# Fitting a minibinder to a Delftia DUF4123 protein

The site on this DUF4123 domain-containing protein from Delftia posed a mixed chemical problem. Aromatic and aliphatic side chains lay among arginines and aspartates, beside exposed stretches of backbone, so a binder had to cover nonpolar surface while accommodating charges and hydrogen-bonding groups.

Target sequence: MPKLNPPALCLPGALQMARRAVLQKTAATYDGLLYAVVDAAADEHLHDALLAEPPQSGITCLYDGMPAARYARYAPYLLRVHAGSPLFQRWPLEGWQAHWGIFLISRLPAPALKRHLKRFLQARGDGGQRLWLRFYDPRVLPRLLAQFDPAHLGDWFRGHSILACLAPHPEGIWVGMAQRKFLDHVTGLARLDNRQWEVPSQ

Starting minibinder, 77 residues: MHYYIDANGTAVFEDEAERLAAREVARRFPGRPPTFAELLRLPLFAVRDEDGREITFFSALTEDGVSLLFLERPARR

This is the structural model for those sequences.
Amino acid sequence: MPKLNPPALCLPGALQMARRAVLQKTAATYDGLLYAVVDAAADEHLHDALLAEPPQSGITCLYDGMPAARYARYAPYLLRVHAGSPLFQRWPLEGWQAHWGIFLISRLPAPALKRHLKRFLQARGDGGQRLWLRFYDPRVLPRLLAQFDPAHLGDWFRGHSILACLAPHPEGIWVGMAQRKFLDHVTGLARLDNRQWEVPSQ
Amino acid sequence: MHYYIDANGTAVFEDEAERLAAREVARRFPGRPPTFAELLRLPLFAVRDEDGREITFFSALTEDGVSLLFLERPARR
Repeated sequence: MPKLNPPALCLPGALQMARRAVLQKTAATYDGLLYAVVDAAADEHLHDALLAEPPQSGITCLYDGMPAARYARYAPYLLRVHAGSPLFQRWPLEGWQAHWGIFLISRLPAPALKRHLKRFLQARGDGGQRLWLRFYDPRVLPRLLAQFDPAHLGDWFRGHSILACLAPHPEGIWVGMAQRKFLDHVTGLARLDNRQWEVPSQ
Repeated sequence: MHYYIDANGTAVFEDEAERLAAREVARRFPGRPPTFAELLRLPLFAVRDEDGREITFFSALTEDGVSLLFLERPARR
């Protein structure tokens, strides 16, 4: 049942600080902006929480047009993470195990990052059907990227559009990044702290 | 409709993926079909295929509903 839990204000400060620190340290390591993709479908109250974000968060739905309107309460939203974000203040203790979404490190401004992410948002079935992939589910992202061939994985990180991606896990955090020329290599192994997992093997 | 996601990120229909998805949905929602919201919020779950391999699936939106997608590792990789 739920998910948005008032006790997040009462949870151990050490865990909250550690989870916040890994995100901030990763952004600093790559000299990039910290973004999140929030899965509004993960909890019935998340869409309202997204609407309550201050303007500095720059909330934008990754869907466009009619799908954005029709599925607003279930859609992925891109936000710029900052210390004044109520959603981010709650995320380390409430959203981590509840799979609220993923984090991305990028130097792109939000409109350009959205254009890049949209390239991975859709897939086509055999009959031409469009499917909207939920790569922003932290349980999905590591496994999805591990399945990509080197060229497609290189496109995910291409031009340093994504410097690192992070998927919260109850026991830590998965960190994916290009370790070399990412157009030519399958990468995703985390090197940033002791709480990382390796990308799941095939 | 149910799909396996291949190495290029392309959704590929498979009869086995369809069968496994239908079985898991029936197991989780006995006696009635799930609602749109229930399918979309379905926790990711591993199922075992005929070879005993663990296959993870997740929901995806379609133009008129929700489908389950598999991150299946092919049995003969």

Each candidate was made from, and compared with, the current lead, initially the starting design. All structures and binding changes were computed predictions, not measurements.

## R41->N

The mutation R41->N, in the binder's second helix, left predicted affinity about the same and was not kept. Arginine had hydrogen-bonded to the backbone of target A41 and rested against target E44, whereas the shorter asparagine only grazed target A41 and A42. The arginine's contacts apparently mattered little in this background.

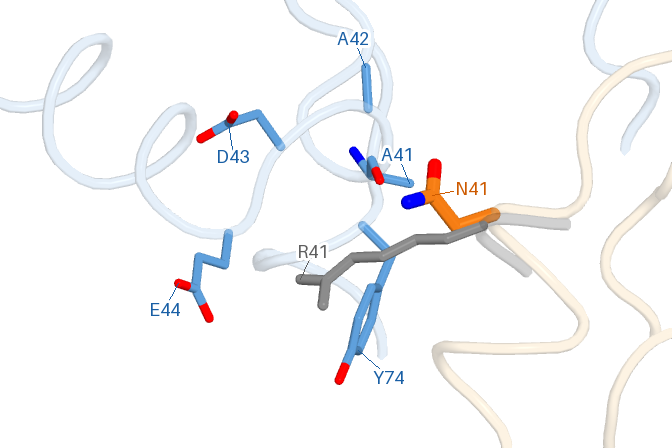
Binder R41->N near target A41, A42 and E44, with the old side chain gray, the new one orange and target residues blue. Each close-up shows one of several predicted models, with close polar atoms joined by dashes; only those that persist from model to model count as bonds in the text.

## L44->D

With L44->D in a binder loop, predicted affinity fell sharply. Leucine had lain against target R139 and V140, and the aspartate candidate could not be placed reliably. Despite the nearby arginine, putting a carboxylate against nonpolar surface probably cost too much in lost hydration.

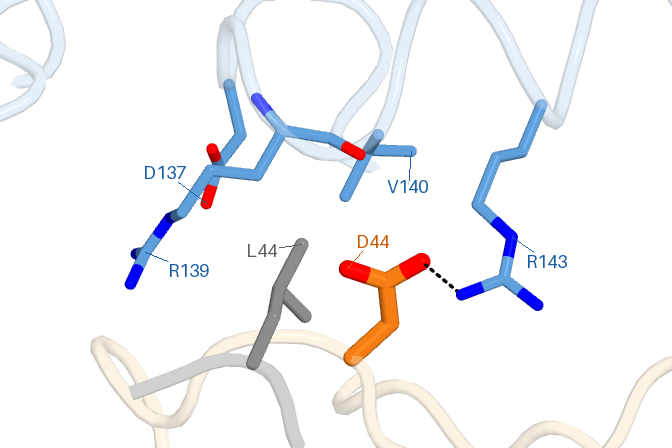
Binder L44->D beside target D137, R139, V140 and R143.

## L61->W

The candidate carrying L61->W, in the fourth strand, ranked far worse. Leucine had nestled among target Y63, Y71 and W132 while its backbone paired with that of W132. No dependable binding mode emerged for tryptophan, suggesting that this aromatic cluster lacked room for a large ring.

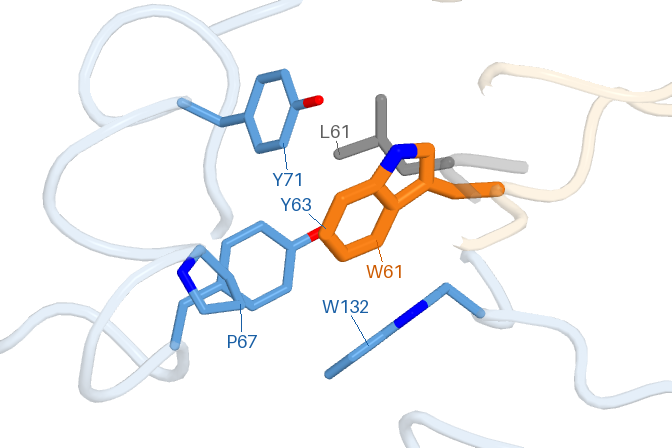
Binder L61->W among target Y63, P67, Y71 and W132.

## F36->Y

Predicted affinity decreased with F36->Y in the second helix. Phenylalanine had leaned on target Y71 and Y74. Tyrosine adds only a hydroxyl, which may have been buried without a partner, although the modelled complex was too uncertain to show this.

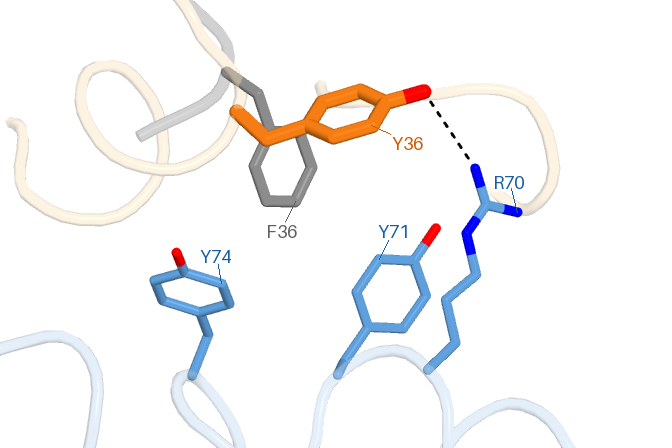
Binder F36->Y with target R70, Y71 and Y74.

## A60->S

A60->S, in the fourth strand, underperformed in silico. Alanine had only brushed target W132 and R134, and the serine candidate had no trustworthy placement. Such light contacts did not explain the loss.

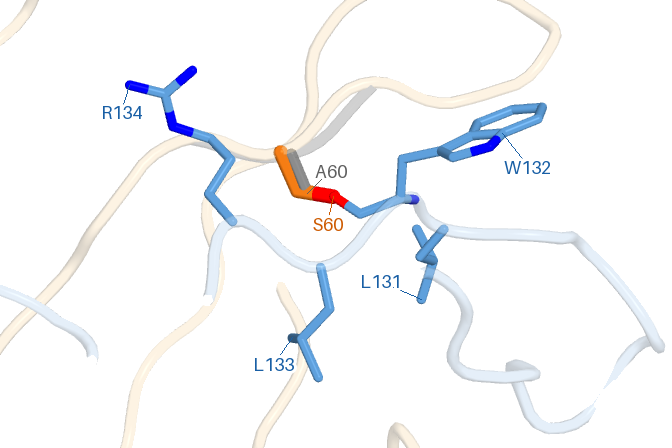
Binder A60->S alongside target L131, W132, L133 and R134.

## L44->P

The loop mutation L44->P ranked better, and this candidate became the current lead. Proline kept the contact with target R139 but not V140. Elsewhere, binder L40 reached target R134, and binder T56 lost its hydrogen bond to target R143. Unlike aspartate, proline preserved the position's nonpolar character, and its ring may have steadied the loop.

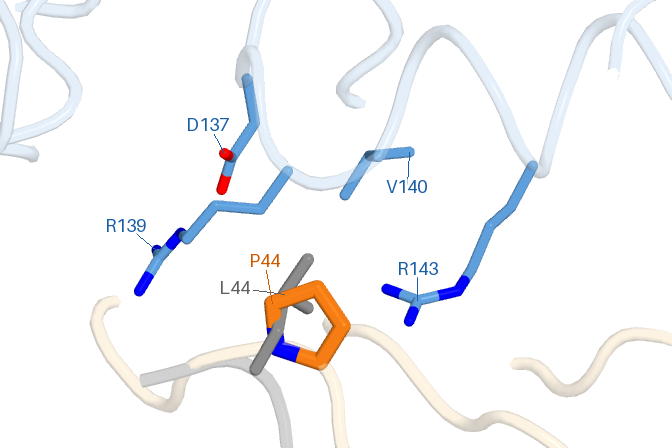
Binder L44->P beside target D137, R139, V140 and R143.

## F13->P and E72->R

When the loop mutations F13->P and E72->R were made together, predicted affinity rose, and both were carried forward. Proline settled against target D126, which phenylalanine had only skimmed. Binder position 72 made glancing contact with target Q147 before and after. A stiffer loop or the charge reversal could have helped, but neither mutation was tested alone.

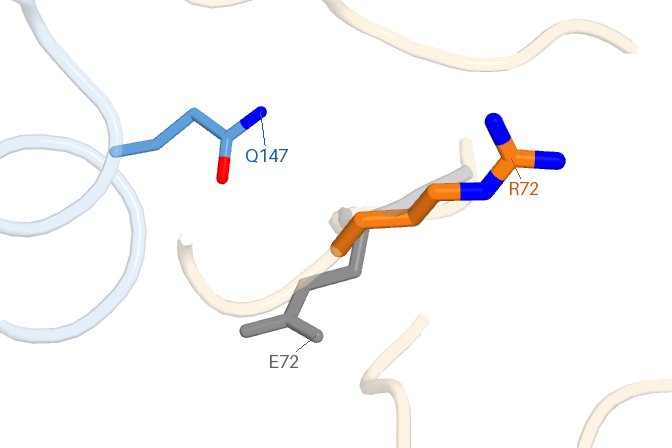
Binder E72->R near target Q147.

## Y3->I

In the first strand, Y3->I made no appreciable difference to the ranking and was set aside. Tyrosine had covered target L131, while isoleucine scarcely reached target G125 and Q129. Binder P44 and F58 gained contact with target R143, and binder R41 gained a backbone hydrogen bond to target R139. These may have offset the losses, which included the hydrogen bond from binder S59 to target R134.

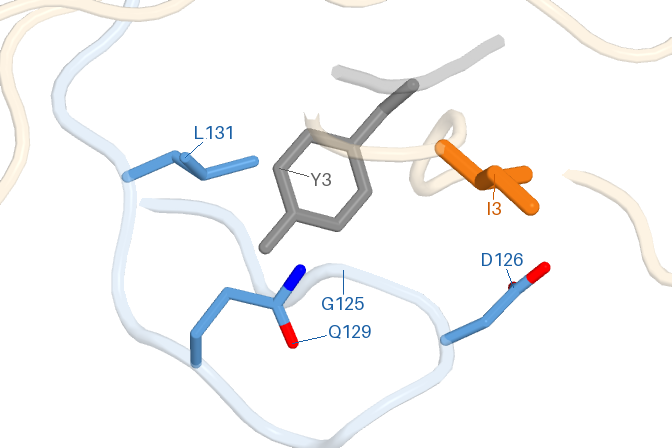
Binder Y3->I near target G125, D126, Q129 and L131.

## A11->P

Predicted affinity held roughly steady with A11->P in the second strand, so the current lead stayed. Alanine had formed a backbone hydrogen bond with target R124. Proline, which has no amide hydrogen to donate, made no persistent target contact. Either that bond was dispensable or changes elsewhere, such as binder P44 meeting target R143, compensated.

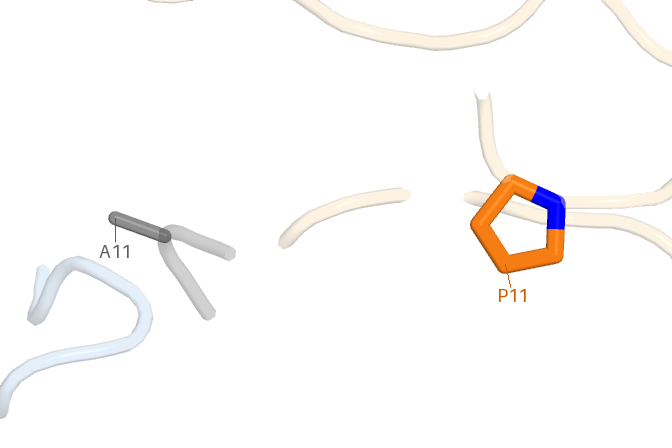
Binder A11->P, with the old binder laid onto the new pose and no target residue close enough to draw.

## D6->E

The candidate with D6->E, in the first strand, ranked about level with the current lead and was not adopted. Both acids touched target Q147 only lightly. The binder shifted, with its F58 replacing its T56 against target R143, but lengthening the acid seemed to offer no net benefit.

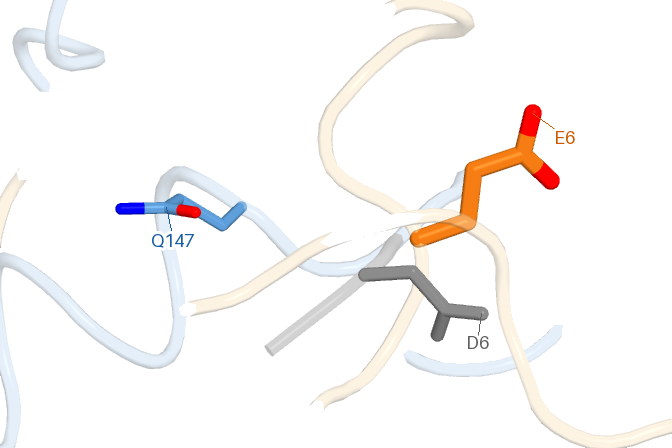
Binder D6->E near target Q147.

## L40->M

Predicted affinity increased with L40->M in the second helix, and the mutation joined the current lead. Leucine had contacted target A41, Y74 and R134. Methionine stayed against Y74 and formed a backbone hydrogen bond to R134. Binder A37, R41 and E63 also gained packing against target Y74, E44 and R130, respectively. The flexible, unbranched side chain may have let the helix seat more closely.

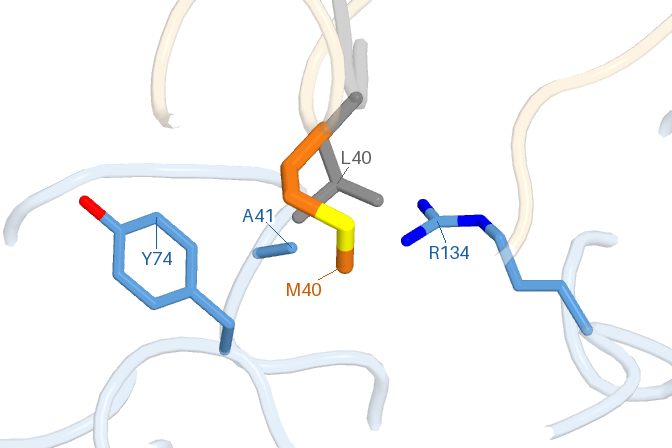
Binder L40->M among target A41, Y74 and R134.

## T62->D

T62->D, in the loop after the fourth strand, ranked worse. Both residues lay against target L131, a nonpolar neighbour that probably suited threonine better than a charged aspartate. Binder I5 gained contact with target L133, but binder R41 lost its hydrogen bond to target A41, and binder L71 parted from target Q147.

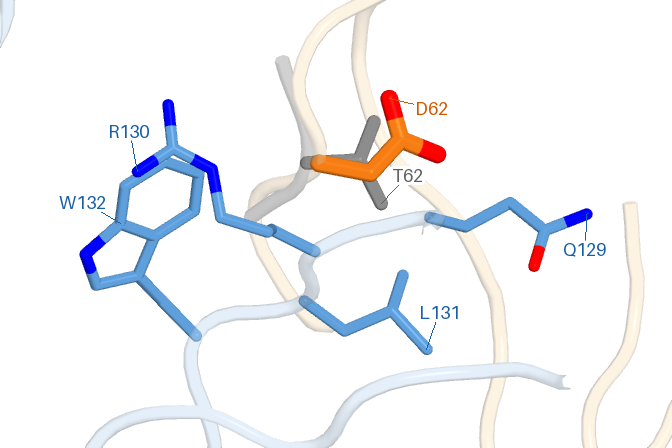
Binder T62->D beside target Q129, R130, L131 and W132.

## T56->D

The fourth-strand mutation T56->D caused a large fall in predicted affinity. Threonine had rested against target R143. Aspartate might have formed a salt bridge there, yet no convincing complex was predicted. It lacks threonine's methyl group and is a poorer strand former, and either difference could have contributed.

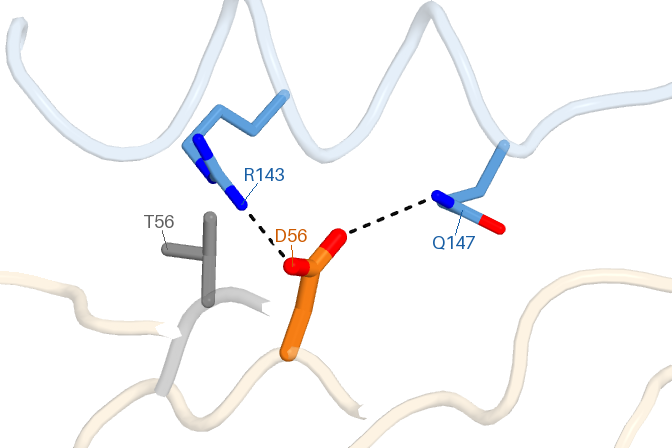
Binder T56->D near target R143 and Q147.

## P43->H

A candidate with the loop mutation P43->H underperformed by a wide margin in silico. Proline had made only marginal contact with target R139, and with histidine the binder's placement became uncertain. Direct contacts did not account for so large a drop, but the proline may have shaped the loop that presented binder P44.

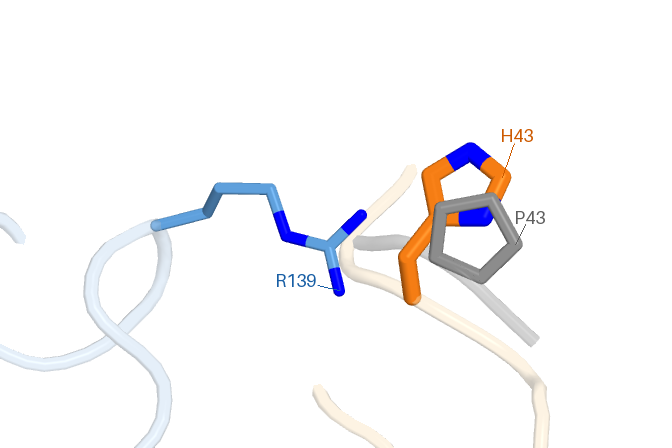
Binder P43->H near target R139, with the variant laid onto the earlier design's pose.

## D6->Y

With D6->Y in the first strand, predicted affinity fell. In the current lead, aspartate made a backbone hydrogen bond to target Q147. Tyrosine instead reached target A123, L133 and L144, while binder A7 and N8 lost their backbone hydrogen bonds to target D149 and H152. Since glutamate had been tolerated earlier, the likely problem was that fitting the bulky ring pulled the adjoining loop away.

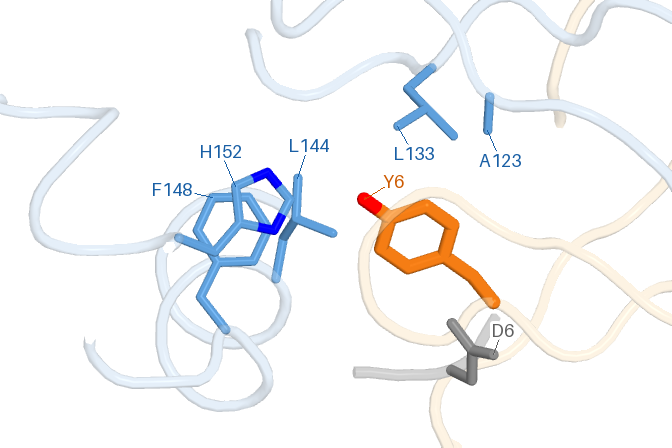
Binder D6->Y among target A123, L133, L144 and H152, with the old binder laid onto the new pose.

## F13->P, L40->M, L44->P and E72->R combined

The best design carried these four mutations. It ranked far better than the start, and its interface was predicted with confidence.

Final sequence: MHYYIDANGTAVPEDEAERLAAREVARRFPGRPPTFAELMRLPPFAVRDEDGREITFFSALTEDGVSLLFLRRPARR

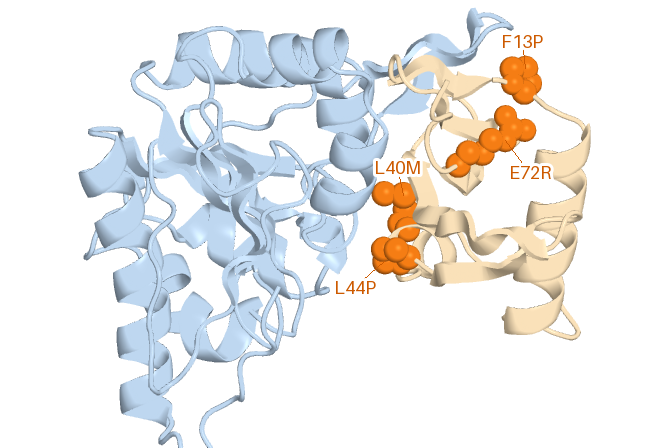
The whole final complex, with the target pale blue, the binder pale orange and side chains that differ from the start as orange spheres.

## What this target asked of a binder

The predictions favored well-fitted nonpolar side chains at the target's aromatic patch: binder L61 among target Y63, Y71 and W132, binder F36 against target Y71 and Y74, and a flexible binder M40 against target Y74. Along target R139, V140 and R143, they favored an uncharged binder surface, with prolines at 43 and 44 and threonine at 56, accompanied by F58, which was never varied.

Backbone hydrogen bonds extended the modelled interface, joining binder residues 5 to 8 with target Q147, D149 and H152, and binder L61 with target W132. Binder E63 made both a backbone hydrogen bond and a salt bridge with target R130. Binder positions 3, 11 and 41 tolerated the substitutions tried.

The predictions disfavored aspartate at binder positions 44, 56 and 62, added hydroxyls at 36 and 60, histidine at 43, and large rings at 6 and 61. Although the site was rich in arginine, they favored preserving snug packing and backbone pairing over adding negative charge or aromatic bulk.